Scientist: The target is the flagellar motor switch protein FliG C-terminal domain-containing protein from Escherichia coli: MILDQMRERDEEVLGQIQDEMYDFFILSRQNEEVRRRLLDEVPMEDWAVALKGTEALLRRSIYAVMPKRQAQQLEAITARLGPVPVSRIEQIRREIMGIARELEEAGEIQLQLFAERTAE

The starting nanobody is: EVQLVESGGGLVQPGGSLRLSCAASGFTFSEYIMSWVRQAPGKGLEWIGRIYRSGITIYNPSLKSLVTISRDNSKNTLYLQMNSLRAEDTATYYCATTRYFNGGWYFGYWGQGTTVTVSS

A model of the two together, with the target as the first chain:
């Protein structure tokens, strides 16, 4: 048995709404604990792919929670990665956010899904 | 060569307990999210739960009170503890690598399975 597809869905509508709420780029709004927890669960190769073409703010926010060894590892992977199809980049981003969503549903992290209001 | 080998199956009385093991080789076990899946005779596949790289577990809600998944990354081994077994828990039990893809969770490499029979 090489690959079986098993999908458990309550409703496609719920899935579409959750996909909109859990956009990859919200990671720049998350606190250090959330970003660090996701780093622990996702391999560096996947992070290298997901971060291709991202804004500097998001990229810096992910690097900021890395131990020096992990950051060096990510730089090395990134340097040899070459061009990656946009569809693969988007697939990996969705994988990361799927993990984030499941961890939140399990009570392991709390995601900030909307821009945080600031007082002037 | 990737291998996943389940063991620990057999005949058990109703109300009994059983611990299954899954020995992994040929890949970096500690980097994979892993699942247990079962298939009762004549039935489809039923996902039992998954365990993240760090040891965080997510369970099928209908089985949550009956099972505990754990892993030992230093031994490349995945475990399934089952308690209070009933006849409907009779199935072949598989371990599999798991990843999030395109809105759902999918299985990659599979073991050959170990059979559990719950009968008086």
């Amino acid at each position: 048995m090489i690959l079986d597809q098993m999908r458990e869905r309550d409703e496609e509508v719920l899935g579409q709404i959750q996909d909109e709420m859990y956009d990859f780029f919200i990671l720049s709004r998350q606190n250090e604990e959330v970003r660090r927890r996701l780093l622990d669960e996702v391999p560096m190769e996947d992070w290298a792919v997901a971060l291709k073409g991202t804004e500097a703010l998001l990229r810096r926010s992910i690097y900021a929670v890395m131990p020096k060894r992990q950051a060096q590892q990510l730089e090395a992977i990134t340097a040899r990665l070459g061009p990656v199809p946009v569809s693969r980049i988007e697939q990996i981003r969705r994988e990361i956010m799927g993990i984030a969503r499941e961890l939140e549903e399990a009570g392991e992290i709390q995601l900030q899904l909307f821009a945080e209001r600031t007082a002037e | 060569e990737v291998q996943l080998v389940e063991s620990g199956g057999g005949l058990v009385q109703p109300g009994g307990s059983l611990r299954l093991s899954c020995a992994a080789s040929g890949f970096t076990f500690s980097e994979y999210i892993m699942s247990w899946v079962r298939q009762a005779p004549g039935k489809g596949l039923e996902w039992i739960g998954r365990i993240y790289r760090s040891g965080i577990t997510i369970y099928n809600p209908s089985l949550k009170s009956l099972v505990t998944i754990s892993r030992d990354n230093s031994k490349n081994t995945l475990y399934l503890q089952m308690n209070s077994l009933r006849a409907e828990d009779t199935a072949t039990y598989y371990c599999a690598t798991t990843r999030y893809f395109n809105g759902g969770w999918y299985f990659g490499y599979w073991g050959q399975g170990t059979t559990v029979t719950v009968s008086s």

All structures and binding effects discussed here are computed, not measured.

The first trial puts valine in place of the binder's Ile56, numbering sequentially along each chain. What happens?

Colleague: Ile56, in CDR2, rests against the target's Leu103 and Glu108. The variant is predicted to bind more weakly, so the starting design remains the template, the best design so far. No reliable pose emerges, but the shorter valine may reach Leu103 less well.

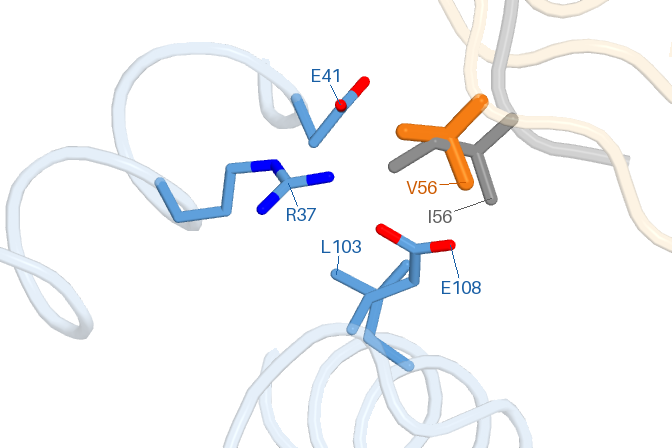
Valine (orange) in place of the binder's Ile56 (gray), with target residues including Leu103 and Glu108 in blue. These views use one predicted model apiece and draw its polar contacts as dashes; the description keeps to bonds found in a majority of the models.

Scientist: What about proline in place of Ile58?

Colleague: This CDR2 isoleucine lies against the target's Glu102. Predicted binding is much weaker with proline. The variant cannot be placed with confidence, though proline could distort the local backbone as well as remove packing.

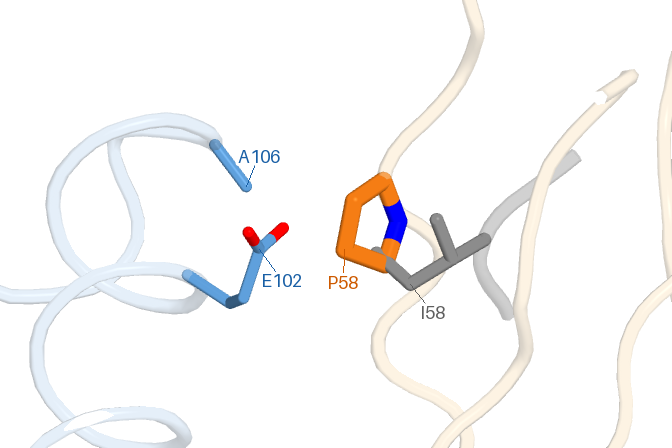
Proline in place of Ile58, with the target's Glu102 and Ala106.

Scientist: And arginine in place of Tyr52?

Colleague: Tyr52, in CDR2, nestles among the target's Glu41, Ile99, Glu102 and Leu103, and hydrogen-bonds to Glu102. Predicted affinity is far lower, with no dependable pose. A positive charge might seem to suit the glutamates, but probably cannot replace a ring fitted against nonpolar side chains.

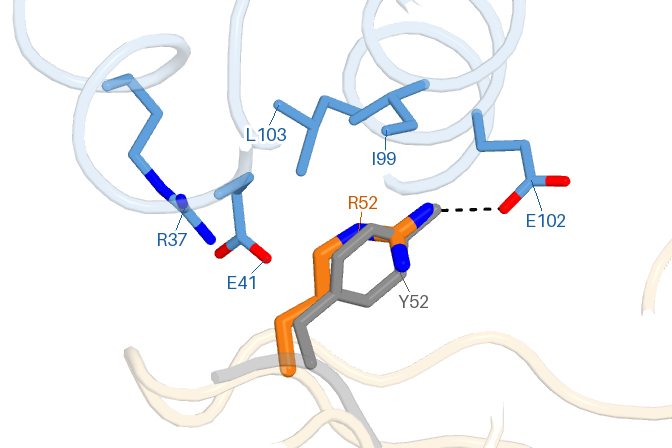
Arginine in place of Tyr52, with the target's Glu41, Ile99, Glu102 and Leu103.

Scientist: How does arginine in place of Ser54 fare?

Colleague: Ser54, also in CDR2, hydrogen-bonds to the target's Glu41 through its backbone and its hydroxyl. This variant is predicted to bind much more weakly. Its contacts are uncertain, but a long side chain may disrupt that close fit.

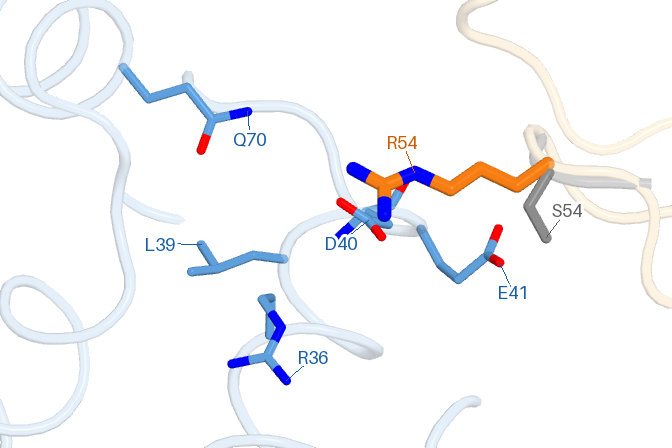
Arginine in place of Ser54, laid onto the template's pose, with the target's Arg36, Asp40 and Glu41.

Scientist: And asparagine in place of Ser54?

Colleague: The same bonds to the target's Glu41 are at stake, and predicted binding is again much weaker. There is no trustworthy pose. Since asparagine can also donate hydrogen bonds, serine's size and geometry seem to matter beyond its polarity.

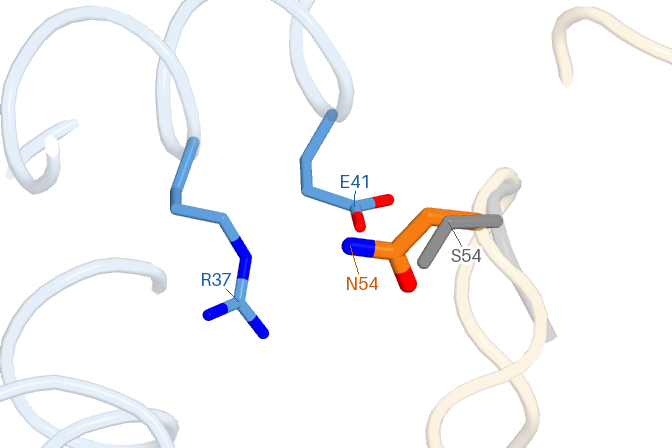
Asparagine in place of Ser54, laid onto the template's pose, with the target's Arg37 and Glu41.

Scientist: What does aspartate in place of Glu31 do?

Colleague: Glu31, in CDR1, only grazes the target's Pro43. The variant is predicted to bind more tightly and becomes the template. The pose shifts, and Asp31 settles against Pro43. The binder's Phe107 meets the target's Ile2, its Tyr106 leaves the target's Gln5, and its Arg99 approaches the target's similarly charged Arg88. The shorter side chain may let the loop sit more snugly, though the wider movement blurs the cause.

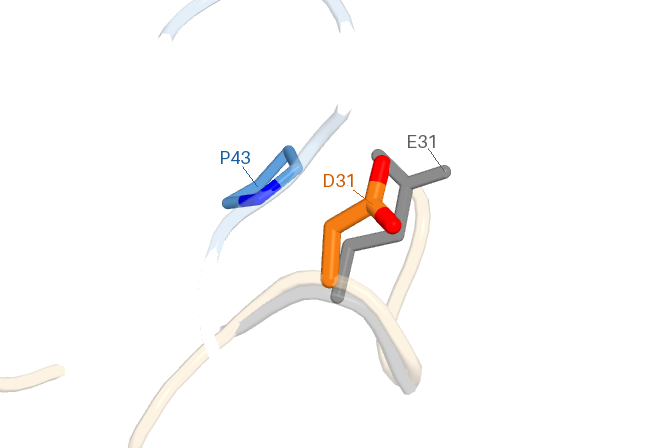
Aspartate in place of Glu31, with the target's Pro43.

Scientist: With Asp31 carried forward, what about asparagine in place of Arg99?

Colleague: Arg99, in CDR3, forms salt bridges with the target's Asp46 and Glu95, while lying near its Arg88. Predicted affinity is much lower, and the pose is unresolved. Losing the salt bridges probably outweighs any relief from repulsion.

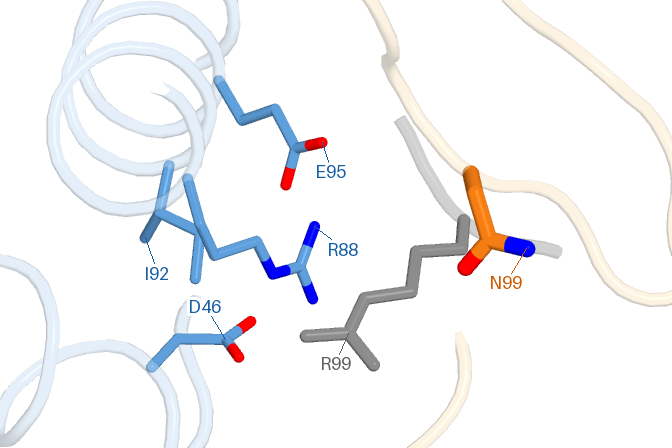
Asparagine in place of Arg99, with the target's Asp46, Arg88 and Glu95.

Scientist: And histidine in place of Trp105?

Colleague: This CDR3 tryptophan touches the target's Asp4 and Glu102, donating a hydrogen bond to the latter. With histidine, predicted binding is far weaker. No convincing pose results, but the smaller ring may be unable to pack and hydrogen-bond at once.

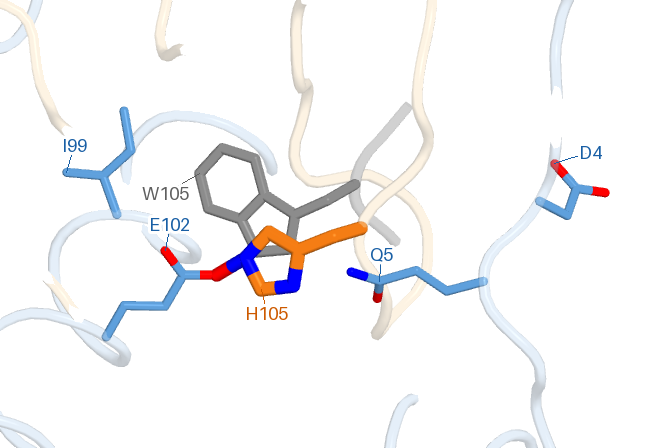
Histidine in place of Trp105, with the target's Asp4, Ile99 and Glu102.

Scientist: What happens with valine in place of Ile58?

Colleague: Ile58 still leans on the target's Glu102. The variant is predicted to bind much more weakly and has no reliable placement. Taken with proline, this suggests that isoleucine's full shape matters, although its modest contact does not explain so large a loss.

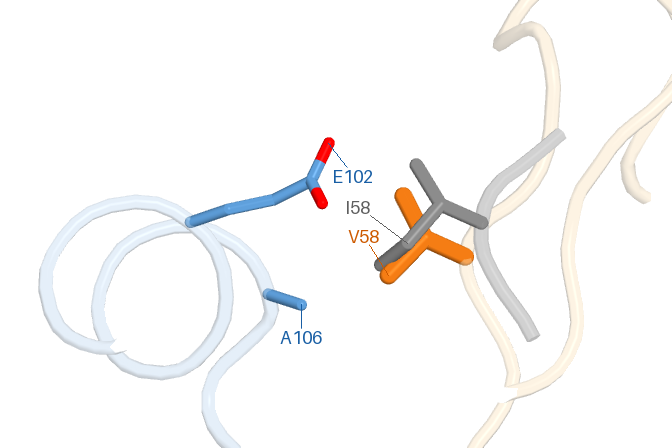
Valine in place of Ile58, with the target's Glu102 and Ala106.

Scientist: How about asparagine in place of Ser54, now alongside Asp31?

Colleague: In this template, serine keeps its hydrogen bonds to the target's Glu41. Predicted affinity is far lower once more, with the pose in doubt. The CDR1 edit apparently makes this site no more accommodating.

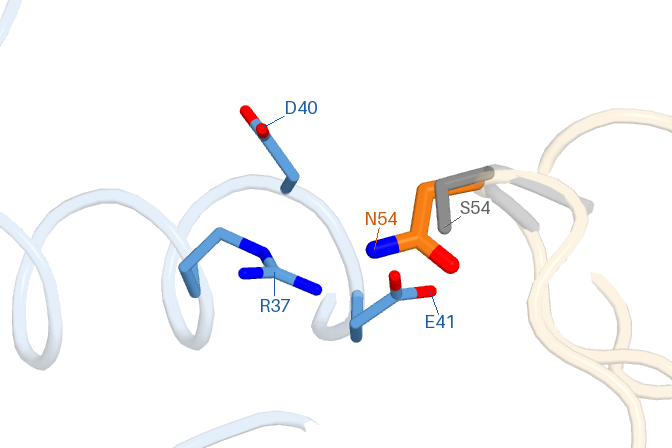
Asparagine in place of Ser54, laid onto the template's pose, with the target's Arg37, Asp40 and Glu41.

Scientist: And threonine in place of Tyr106?

Colleague: Tyr106, in CDR3, has no lasting contact with the target in this template. Predicted binding is stronger, so this variant becomes the template. Threonine makes no lasting contact either, while the binder's Tyr100 and Phe107 lose their packing against the target's Arg94 and Ile2, respectively. The contacts do not explain the gain; an effect on loop shape is possible.

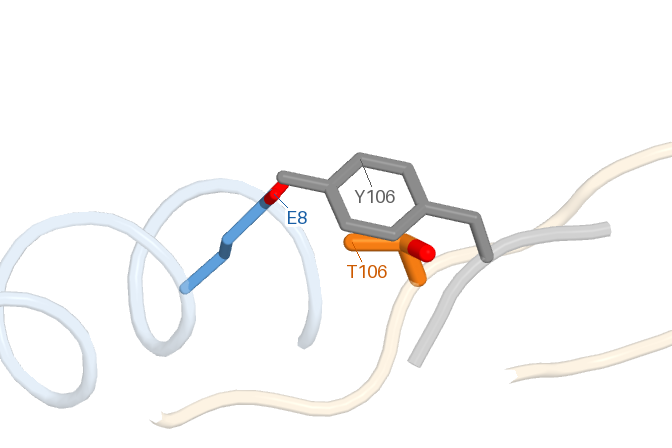
Threonine in place of Tyr106, with the target's Glu8.

Scientist: Keeping Asp31 and Thr106, what does aspartate in place of Gly103 do?

Colleague: This CDR3 glycine has no regular partner on the target. Predicted affinity is about the same, and the template stays. The aspartate comes near the target's Asp19, a like charge, apparently at little net cost.

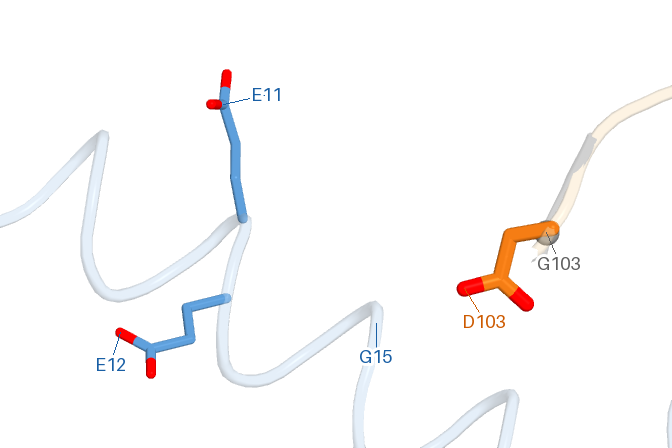
Aspartate in place of Gly103, with the target's Glu11, Glu12 and Gly15.

Scientist: What about serine in place of Tyr100?

Colleague: Tyr100, in CDR3, lies along a target helix at Glu95 and Gly98 and hydrogen-bonds to its Arg101. The variant is predicted to bind far more weakly. In a shifted pose, serine touches Glu95 and hydrogen-bonds to its backbone, and the binder's Asp31 moves away from the target's Glu45. Serine is probably too short to cover the surface at Gly98 or reach Arg101.

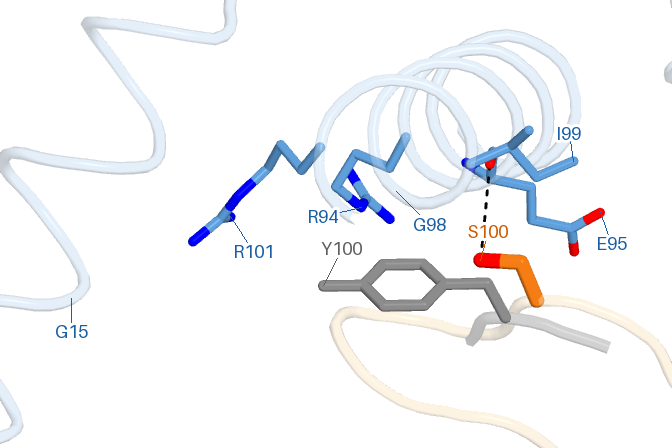
Serine in place of Tyr100, with the target's Glu95, Gly98 and Arg101.

Scientist: And methionine in place of Ile56?

Colleague: Ile56 sits against the target's Leu103 and Glu108, as before. Predicted binding is weaker. Methionine keeps those partners and adds the target's Ala106, but the binder's Tyr52 loses touch with Leu103. With both shorter valine and longer methionine falling behind, isoleucine's particular shape seems to suit this spot.

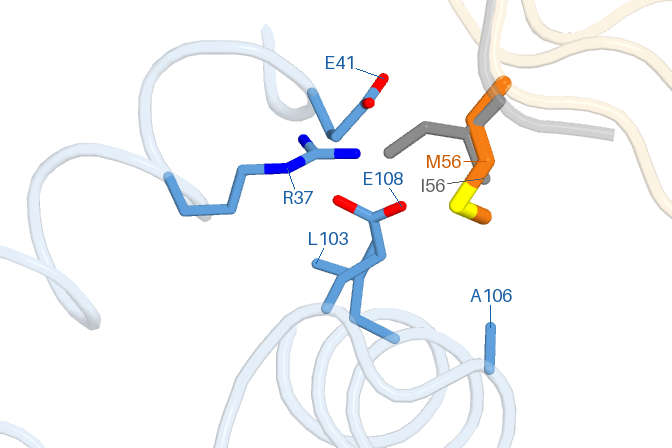
Methionine in place of Ile56, with the target's Leu103, Ala106 and Glu108.

Scientist: How does arginine in place of Gly104 fare?

Colleague: Gly104, in CDR3, makes no persistent target contact. Predicted binding is essentially unchanged, so glycine stays. Arginine finds no stable partner either, which may be why its charge adds nothing.

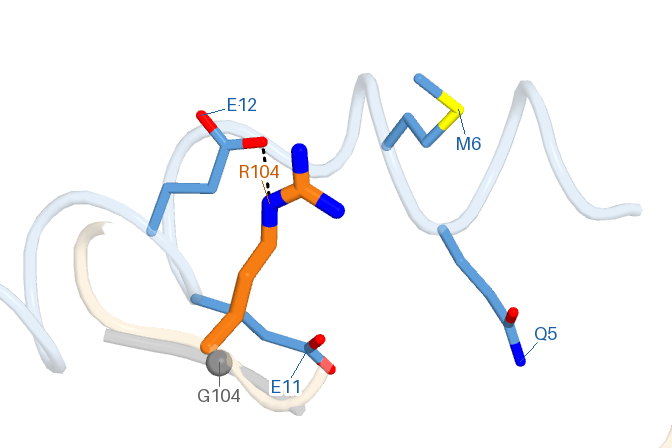
Arginine in place of Gly104, with the target's Gln5, Met6, Glu11 and Glu12.

Scientist: What about phenylalanine in place of Ser54?

Colleague: This replaces the hydroxyl that bonds to the target's Glu41. Predicted affinity is much lower, and no credible pose emerges. The ring cannot supply that bond and may crowd the backbone interaction too.

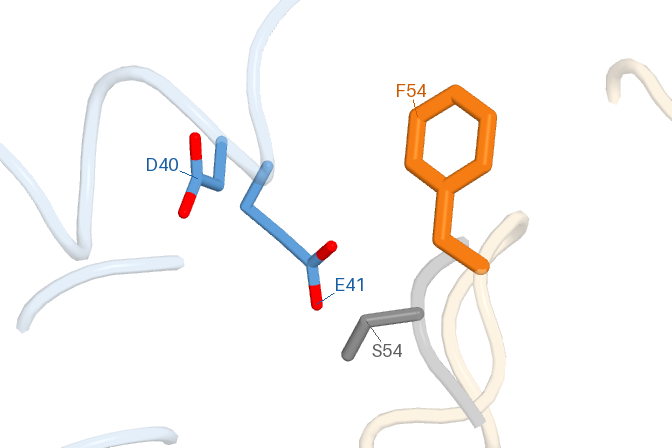
Phenylalanine in place of Ser54, with the target's Asp40 and Glu41.

Scientist: And aspartate in place of Tyr52?

Colleague: The tyrosine still spans the target's Glu41, Ile99, Glu102 and Leu103. This variant is predicted to bind much more weakly. Its placement is uncertain, but aspartate likely sacrifices ring packing while bringing negative charge between glutamates.

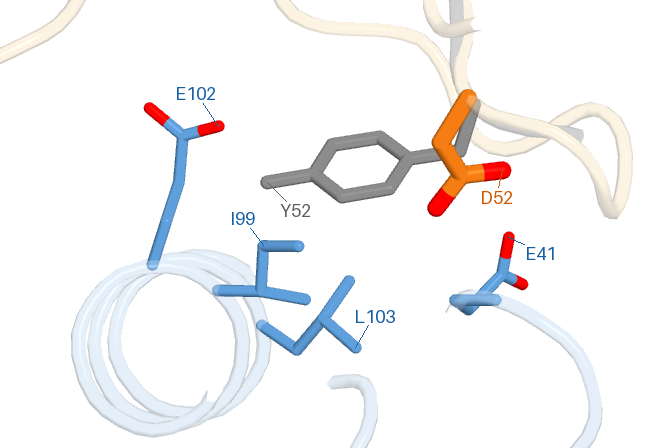
Aspartate in place of Tyr52, laid onto the template's pose, with the target's Glu41, Ile99, Glu102 and Leu103.

Scientist: What happens with glycine in place of Tyr52?

Colleague: That removes the side chain filling the same site and bonding to the target's Glu102. Predicted binding is far weaker. The binder shifts, and glycine only brushes the target's Asp40. The binder's Ile33 trades the target's Ile99 for Glu41 and Val42, its Asp31 leaves the target's Glu45 and meets Met44, and its Arg53 loses a hydrogen bond to the backbone of Asp40. Together with arginine and aspartate, this suggests that the tyrosine anchors the pose.

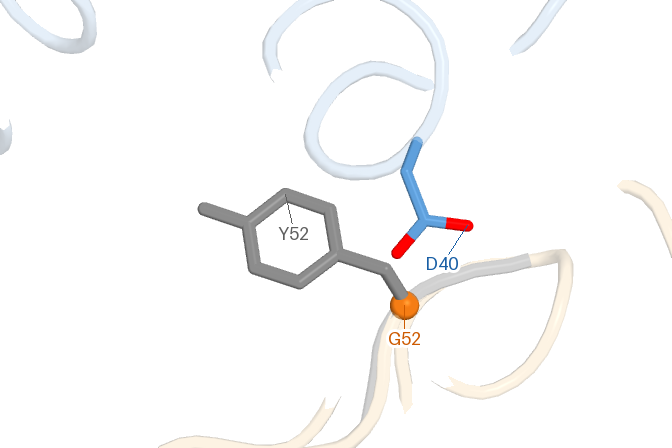
Glycine in place of Tyr52, with the template laid onto the new pose and the target's Asp40 drawn.

Scientist: And arginine in place of Ser54 on the current template?

Colleague: Serine again holds the target's Glu41 through backbone and side chain. Predicted affinity is far lower, with no dependable pose. Arginine, asparagine and phenylalanine all point to a likely need for a small hydrogen-bonding residue here.

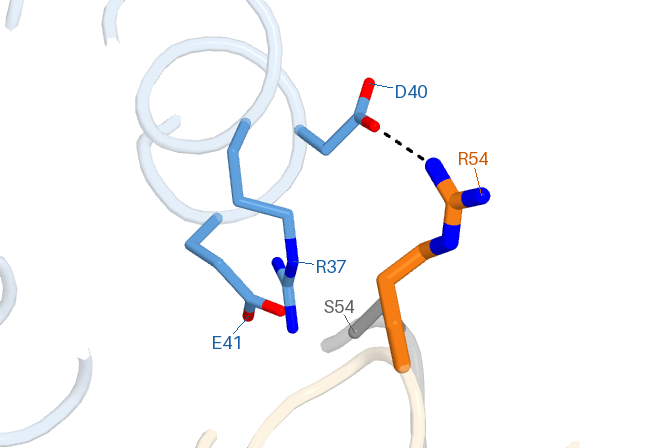
Arginine in place of Ser54, with the target's Arg37, Asp40 and Glu41.

Scientist: Which design is best overall?

Colleague: The one with aspartate in place of Glu31 and threonine in place of Tyr106. It is predicted to bind much more tightly than the start, and its interface is modelled with moderate confidence. Its sequence is: EVQLVESGGGLVQPGGSLRLSCAASGFTFSDYIMSWVRQAPGKGLEWIGRIYRSGITIYNPSLKSLVTISRDNSKNTLYLQMNSLRAEDTATYYCATTRYFNGGWTFGYWGQGTTVTVSS

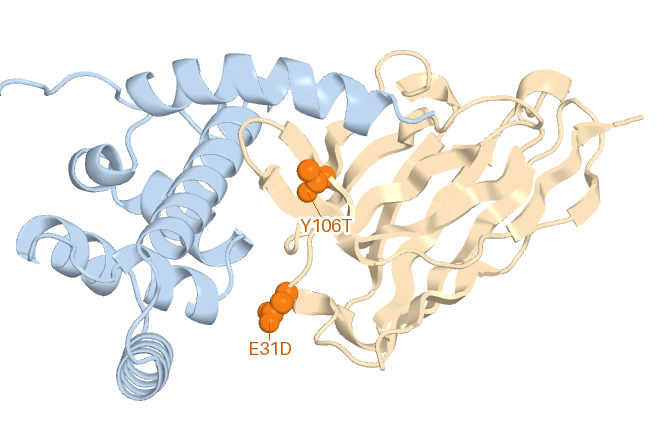
The final complex, with the target pale blue, the binder pale orange, and the binder's Asp31 and Thr106 side chains as orange spheres.

Scientist: So what does this target want from a binder?

Colleague: The predictions favor a close fit to its acidic helices and their nonpolar patches. In CDR2, that means an aromatic Tyr52 against the target's Ile99 and Leu103, a small Ser54 bonding to its Glu41, and branched isoleucines at 56 and 58. In CDR3, they favor a positive Arg99 for the target's Asp46 and Glu95, and large hydrogen-bonding rings at Tyr100 and Trp105. The binder's Ile33, Arg50, Arg53 and Phe101 also make contact, but no trial tests them.

At the edges, the predictions prefer aspartate at binder position 31, against the target's Pro43, and threonine at 106, while the charges tried at 103 and 104 make little difference. They argue against enlarging Ser54, reshaping the isoleucines, neutralizing Arg99 or giving up the rings at 52, 100 and 105. Even on this acidic surface, added positive charge appears to be no substitute for fit.